# Mutating a nanobody against a leucine-rich repeat protein

The target is a leucine-rich repeat domain-containing protein from Rhabditida: MPFSCLPFFACNRQVDMLDRRQCNLQSIPHDIDRNARTLEEMYLDCNHIKDLDKPLFRCRKLKILSLSENEVIRLPSDIAHLTCLEELNLKGNGKYHD

The starting binder is a nanobody, numbered sequentially along its chain: EVQLVESGGGLVQPGGSLRLSCAASGGTISSVLVGWFRQAPGKEREFVAAIINNGRGTAYADSVKGRFTISADNSKNTAYLQMNSLKPEDTAVYYCAKLSQDGGFDWGQGTLVTVSS

Structure prediction before any mutation:
């Protein structure tokens, strides 16, 4: 399985899967917008992501979203836009607050 | 491990209402995400509504906003989907689903809702 933190080489990769595990990310990579119509799998494990924002929820074909070992503390209601979702991994994120 | 049992489906005329129930056993109904998906014949399964963040929020598909209301009663270990102003396009098998620790979903067996004259 490819595991890569090579953002400039990512433009030559298959557009149905994105792997940015262990890439010291603090937010969802905004370059996912150009592949929103085709992405089915997104692996963002082991980063420092706190907020799930708009580019993510435009990926309407997304089936697998893996965010283990990040800093996500709540899901926004926009999660409803991921209508095809089959797997959502939030293991090892922070506890939910008030 | 968690068993989910849906009930409340049936035949209803356009404009009518139904209330679906999802009773959990072998574990709590409370979850980061617990709710409803539906699948019409020949179509892909789609998200309908969920209680999120262990009860601290809700999410609705655009097609059901303002017509469907999700709720839960933790003392009965049950989630509910109140469906009002039903339309023929709401005809589907409705599945209760709860997000599990491993990132997948625990699914019920489904309950059929038919909206027809």
């Amino acid at each position: 399985m490819p595991f890569s933190c090579l953002p400039f080489f990512a433009c030559n990769r298959q557009v149905d899967m994105l792997d940015r595990r262990q890439c010291n990310l603090q937010s969802i990579p905004h370059d996912i917008d150009r592949n929103a119509r085709t992405l089915e799998e997104m692996y963002l494990d082991c980063n420092h992501i706190k907020d799930l924002d708009k580019p993510l929820f435009r990926c309407r074909k997304l089936k697998i979203l893996s965010l283990s070992e990040n800093e996500v503390i709540r899901l926004p209601s926009d999660i409803a836009h991921l209508t095809c979702l089959e797997e959502l991994n939030l293991k090892g994120n922070g506890k939910y607050h008030d | 491990e968690v068993q989910l049992v849906e009930s409340g489906g049936g035949l209803v005329q356009p404009g009518g209402s139904l209330r679906l129930s999802c009773a959990a056993s072998g574990g709590t109904i409370s979850s980061v995400l617990v709710g409803w998906f539906r699948q019409a014949p020949g179509k892909e399964r789609e998200f309908v509504a969920a209680i999120i963040n262990n009860g601290r929020g809700t999410a609705y598909a655009d097609s059901v906003k303002g017509r469907f209301t999700i709720s839960a009663d933790n003392s009965k270990n049950t989630a509910y989907l109140q469906m009002n102003s039903l339309k023929p396009e709401d005809t589907a098998v409705y599945y209760c689903a709860k997000l599990s620790q491993d990132g997948g979903f625990d699914w019920g067996q489904g309950t059929l809702v038919t909206v027809s004259s």

All structures and binding outcomes here are computed predictions, not laboratory measurements.

Design 1. The mutation N54->Q lengthens a CDR2 residue of the binder that only grazes target Y96. Against the baseline, meaning the best design so far, computed binding is about flat. Q54 makes no lasting contact with the target, so a longer amide appears to add nothing. The starting sequence remains the baseline.

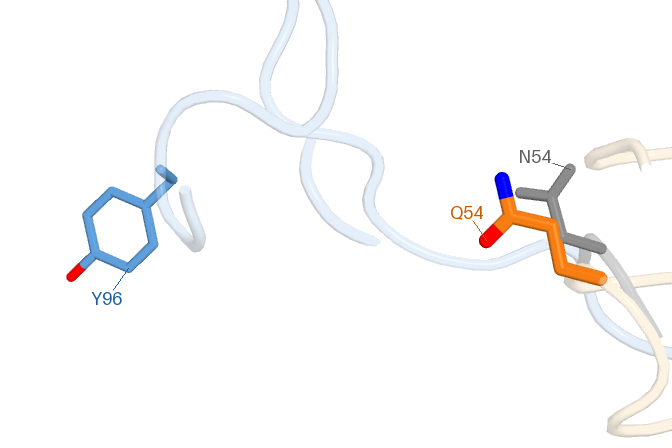
N54->Q near target Y96, with the old side chain in gray, the new one in orange and the target's residues in blue. Each close-up shows one of several predicted models, with close polar atoms joined by dashes; the text goes by what most predictions agree on, which may be fewer bonds.

Design 2. N54->V/A59->I/G103->H replaces N54, near target Y96, along with A59 in CDR2, which rests on target S77, and G103 in CDR3, whose backbone hydrogen-bonds to that of target L88. With these in place, the binder is predicted to bind far more loosely. No reliable binding position emerges. Larger side chains at 59 or 103 may crowd close contacts, but the mutations cannot be separated, and all are dropped.

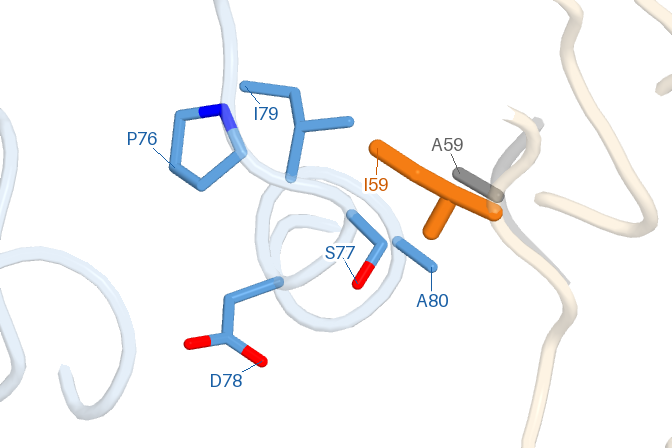
A59->I, overlaid on the earlier pose, with target P76 through A80.

Design 3. In V32->P/N54->Y/L99->V, the outgoing V32 in CDR1 touches target L75 and Y96, N54 grazes target Y96, and L99 in CDR3 lies against target L88. The predicted direction for binding is upward. P32 meets target L90, V99 keeps the contact with L88, and Y54 has no consistent partner here. Binder F105 also gains target L85. Compact nonpolar side chains may seat the loops better on these leucines, though no single mutation can take the credit. This becomes the baseline.

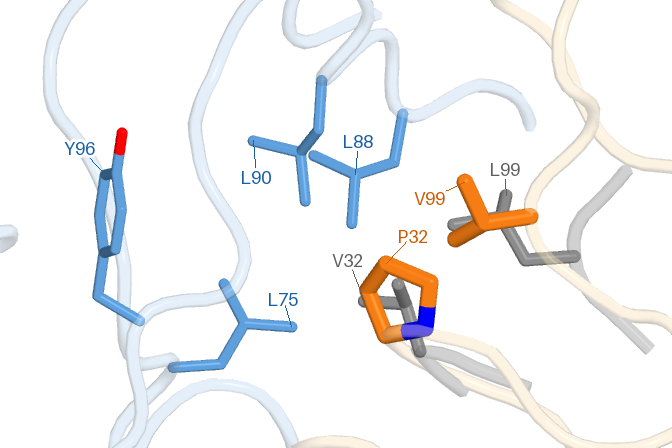
V32->P and L99->V with target L75, L88, L90 and Y96.

Design 4. L33->I/R56->V/F105->L alters all three CDRs. L33 leans on target L75, R56 has no regular partner, and F105 spans target L85 through L88. The computed effect on binding is strongly negative, and the complex has no trustworthy arrangement. Shrinking the broad phenylalanine is a plausible cause, although the other mutations may contribute. The baseline stays.

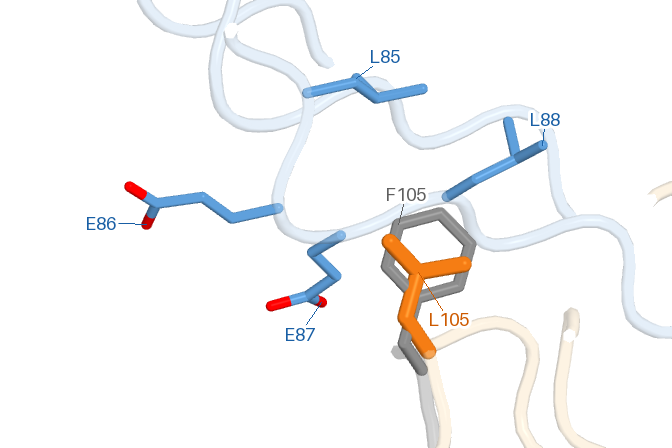
F105->L beside target L85, E86, E87 and L88.

Design 5. G104->P replaces a CDR3 glycine that only brushes target E87 and L88. With this mutation, the binder is expected to hold the target far more tightly. P104 settles against target E87, and neighboring binder F105 gains a backbone hydrogen bond to target E86. Glycine is flexible, whereas proline restricts the backbone, so it probably holds the loop in a shape that pairs with the edge of the target's strand. This design is the new baseline.

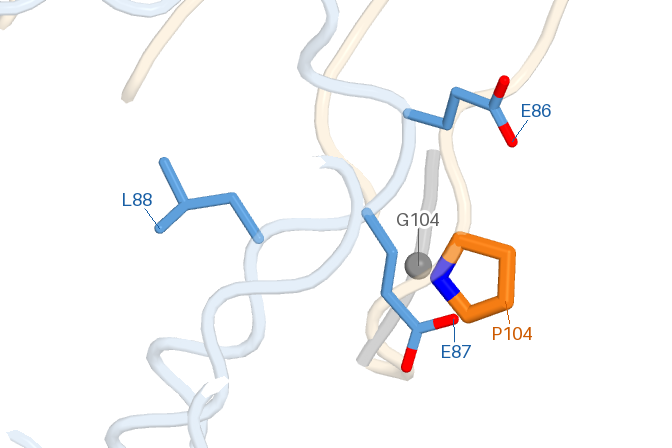
G104->P beside target E86, E87 and L88.

Design 6. S30->K/Y54->V/R56->L acts on CDR1 and CDR2. S30 has no persistent contact, but in the current baseline Y54 lies against target Y96 and R56 forms a salt bridge with target D98. Predicted binding moves downward. None of the new residues engages the target consistently, and binder L33 loses target L75. Giving up an aromatic contact and a charge pair together likely explains the decline, and the mutations are discarded.

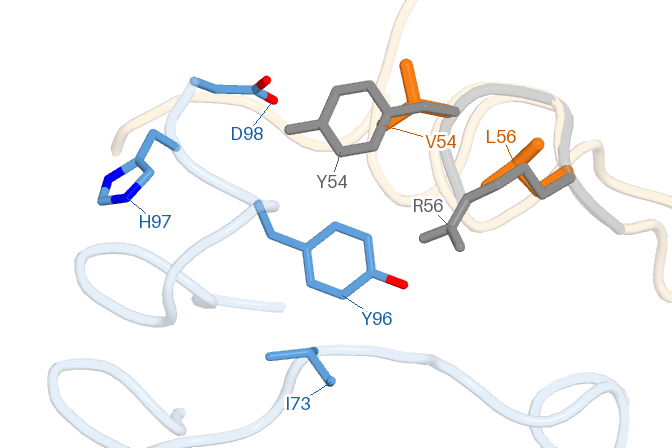
Y54->V and R56->L with target I73, Y96, H97 and D98.

Design 7. P32->V/V99->L/F105->W restores two starting residues and enlarges a third. P32 touches target L90 and Y96, V99 touches target L88, and F105 covers target L85 through L88 while bonding to the E86 backbone. Computed binding falls far below the baseline. The binder shifts: V32 meets target L75, L99 stays on L88, and W105 touches L85 and hydrogen-bonds to the backbone of target L82. Binder P104 gains target E86, but F47 loses target T83 and L33 loses target I79. The bulkier ring may force this move, though the reversions could share the blame.

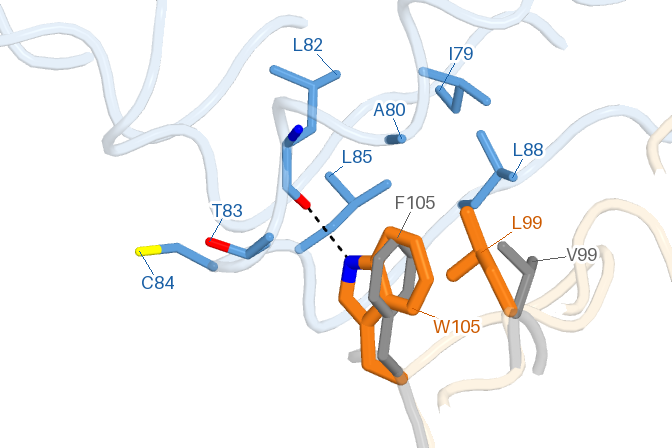
F105->W and V99->L, with the old binder overlaid on the new pose, near target I79, L82, T83, L85 and L88.

Design 8. A59->L/Q101->W/D102->S replaces A59, on target S77, and two CDR3 residues at the fringe: Q101 skims target N89 and K91, and D102 skims N89. This variant is predicted to bind far more weakly. L59 reaches target I79 and A80, W101 meets target L90, N93 and G94, and S102 grazes K91. However, the backbone bonds from binder F47 to target T83 and binder G103 to target L88 disappear, as does the L33 contact with target I79. The added bulk seems to win new contacts at the expense of more valuable ones.

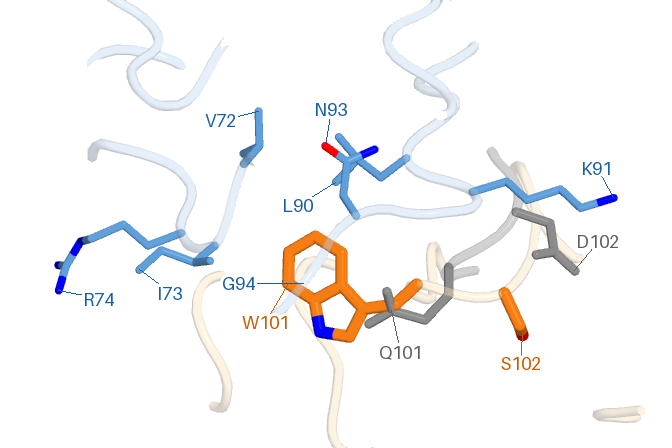
Q101->W and D102->S, with the old binder overlaid on the new pose, near target L90, K91, N93 and G94.

Design 9. N53->F changes a CDR2 asparagine that sits against target R74 and L75 and hydrogen-bonds to the L75 backbone. The predicted trend in binding is steeply downward, with no dependable placement for the binder. A phenyl ring is larger and cannot make the amide's hydrogen bonds, so this spot probably needs a small polar group despite the nearby leucine.

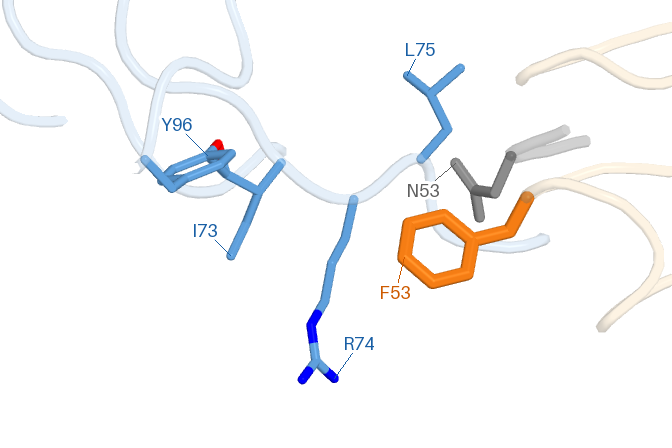
N53->F with target I73, R74, L75 and Y96.

Design 10. F105->G removes the side chain that covers target L85 through L88, at a position whose backbone bonds to target E86. The computed result is sharply negative for binding, and no convincing complex forms. Glycine can still make backbone hydrogen bonds, which suggests that the ring itself matters, both as a contact surface and as a support for the backbone pairing.

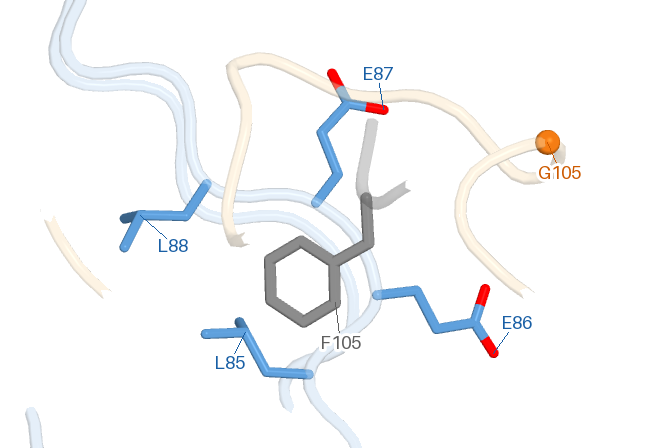
F105->G, overlaid on the earlier pose, with target L85 through L88.

Design 11. Y54->L/G55->A/P104->V changes Y54, on target Y96, G55, which has no stable contact, and P104, on target E87. Once these are introduced, expected binding is far looser. The binder's position becomes uncertain. All the new residues are nonpolar, but leucine lacks an aromatic ring, alanine permits fewer backbone shapes than glycine, and valine lacks proline's constraint. Any of these could be responsible.

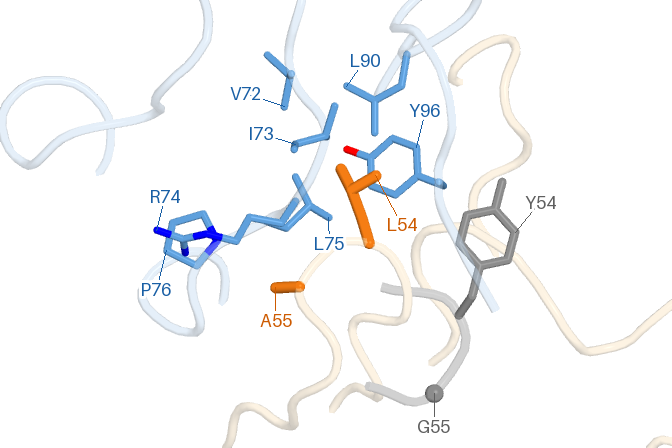
Y54->L and G55->A, overlaid on the earlier pose, near target R74, L75, P76 and Y96.

Design 12. L33->I/Y54->F/F105->L makes conservative swaps at L33, which touches target L75 and I79, Y54, on target Y96, and F105, across target L85 through L88. Predicted binding heads sharply downward. I33 touches target L75 and L88, and F54 keeps Y96. L105 retains its backbone bond but touches only E86, while the backbone bonds of binder F47 and G103 are lost. Leucine seems too small to replace the ring, although it again comes with L33->I, so neither is isolated.

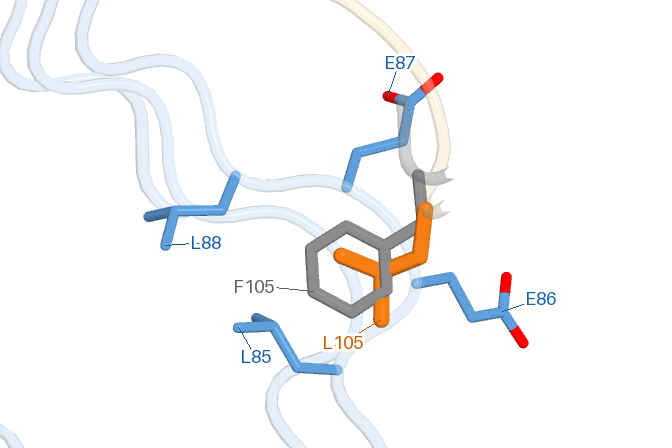
F105->L with target L85, E86, E87 and L88.

Design 13. P104->N exchanges the proline against target E87 for a small polar residue. Relative to the baseline, computed binding is far poorer. N104 still touches E87, yet binder F105 loses that residue, L33 loses target I79, and F47 loses its backbone bond to target T83. Losses this widespread suggest that proline does more than touch E87: it helps position the whole binder.

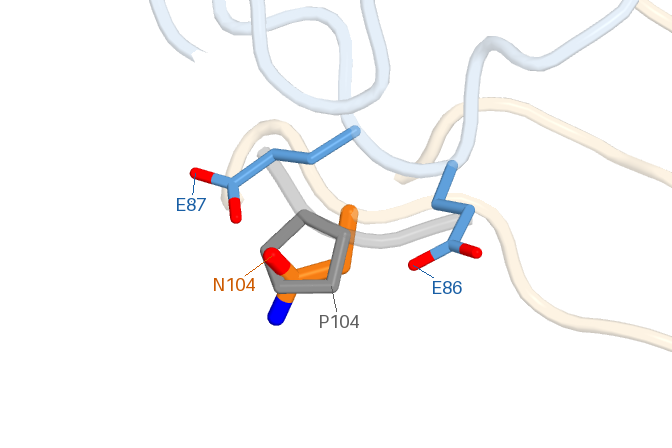
P104->N beside target E86 and E87.

Design 14. S100->D/Q101->R/P104->D puts charges into CDR3, where S100 lightly touches target L88, Q101 skims target N89 and K91, and P104 rests on target E87. So mutated, the binder is predicted to grip the target far less well. Its placement is unresolved. Losing proline may be enough to explain this, and an aspartate near target E86 and E87 could add repulsion.

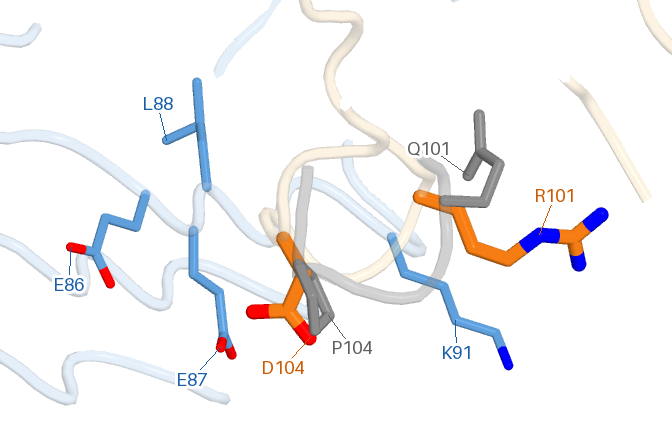
Q101->R and P104->D, overlaid on the earlier pose, with target E86, E87, L88 and K91.

Design 15. G55->Y adds a large ring at a CDR2 position with no sustained target contact. The expected direction for binding is steeply downward, and no credible bound arrangement is found. The contacts do not explain this. Glycine may allow a turn that other residues strain, which would also fit design 11.

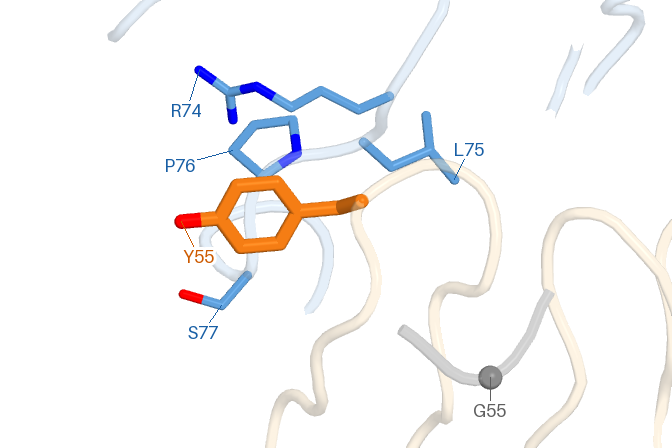
G55->Y, overlaid on the earlier pose, near target R74, L75, P76 and S77.

Design 16. D102->Q/G103->N/P104->K rewrites the CDR3 stretch in which D102 grazes target N89, G103 bonds to the backbone of target L88, and P104 meets target E87. The computed outcome is heavily negative for binding. Q102 makes no lasting contact, N103 keeps the backbone bond and adds target N89, and K104 lies against E87 without a salt bridge. Binder L33 loses target I79. Most local contacts survive, so the cost may lie in loop shape once glycine and proline are gone.

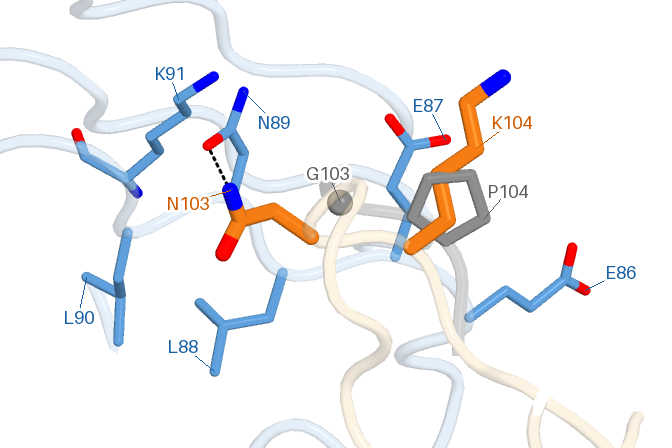
G103->N and P104->K along target E86 through K91.

Design 17. F105->Q places a flexible polar side chain where the ring lies across target L85 through L88. With glutamine here, the binder is predicted to bind far more loosely and finds no well-defined position. Although this stretch includes glutamates, it appears to favor a flat nonpolar partner for its leucines and the glutamates' carbon stems.

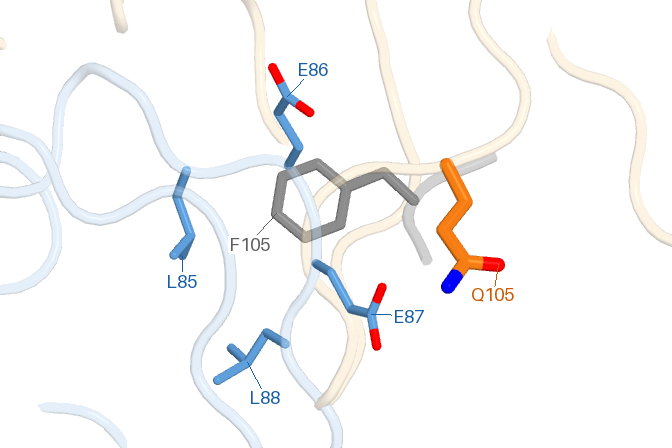
F105->Q, overlaid on the earlier pose, with target L85 through L88.

Design 18. Y54->N returns the tyrosine on target Y96 to the starting asparagine. Predicted binding drops steeply, and the binder cannot be placed with confidence. This isolates the value of Y54 in the current baseline, probably through ring-to-ring contact. The starting design accommodates asparagine, so a residue's importance can depend on the mutations around it.

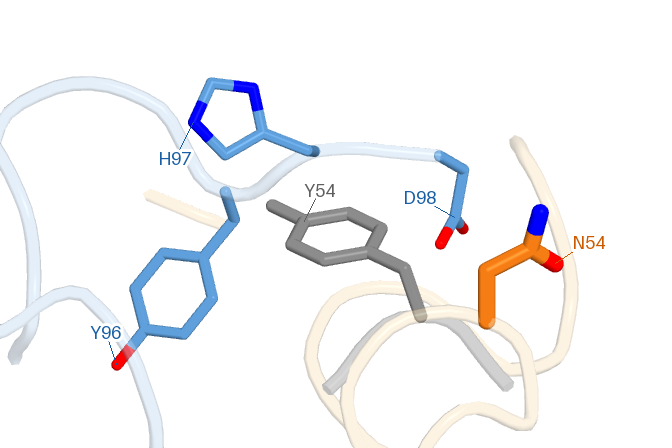
Y54->N, overlaid on the earlier pose, with target Y96, H97 and D98.

The best design overall is design 5, which carries V32->P/N54->Y/L99->V/G104->P. It has a confidently modelled interface and is predicted to bind far better than the start.

Its sequence is: EVQLVESGGGLVQPGGSLRLSCAASGGTISSPLVGWFRQAPGKEREFVAAIINYGRGTAYADSVKGRFTISADNSKNTAYLQMNSLKPEDTAVYYCAKVSQDGPFDWGQGTLVTVSS

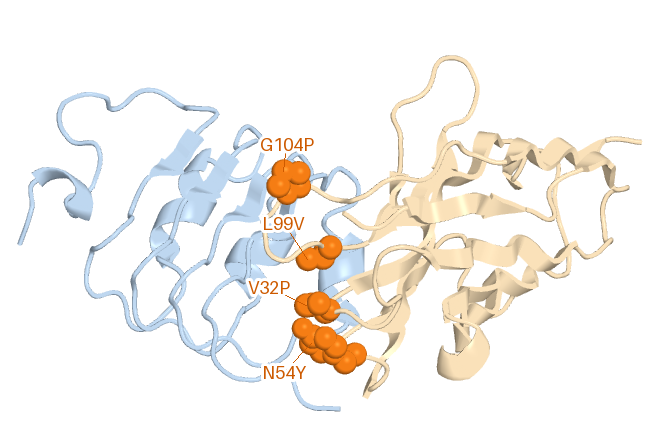
The final complex, with the target in pale blue, the binder in pale orange and the side chains that differ from the start as orange spheres.

For this target, the predictions favor a CDR3 that pairs its backbone with target E86 and L88, using glycine at 103, proline at 104 and phenylalanine at 105. Every design that replaces that proline or phenylalanine fares far worse. Compact nonpolar residues appear to suit the nearby leucines, with binder P32 on target L90 and Y96, L33 on L75 and I79, and V99 on L88, though none is tested alone.

In CDR2, they favor a small hydrogen-bonding N53 at target L75, a tyrosine at 54 against target Y96, and glycine at 55. Binder R56 pairs with target D98, and the small A59 rests on target S77. In the framework, R45 forms a salt bridge with target E86, while F47 touches target A80 and bonds to the T83 backbone.

The predictions argue against large rings at 53 or 55, against trading the ring at 54 for a smaller side chain, and against added bulk that gains peripheral contacts while breaking the backbone hydrogen bonds to target T83 and L88.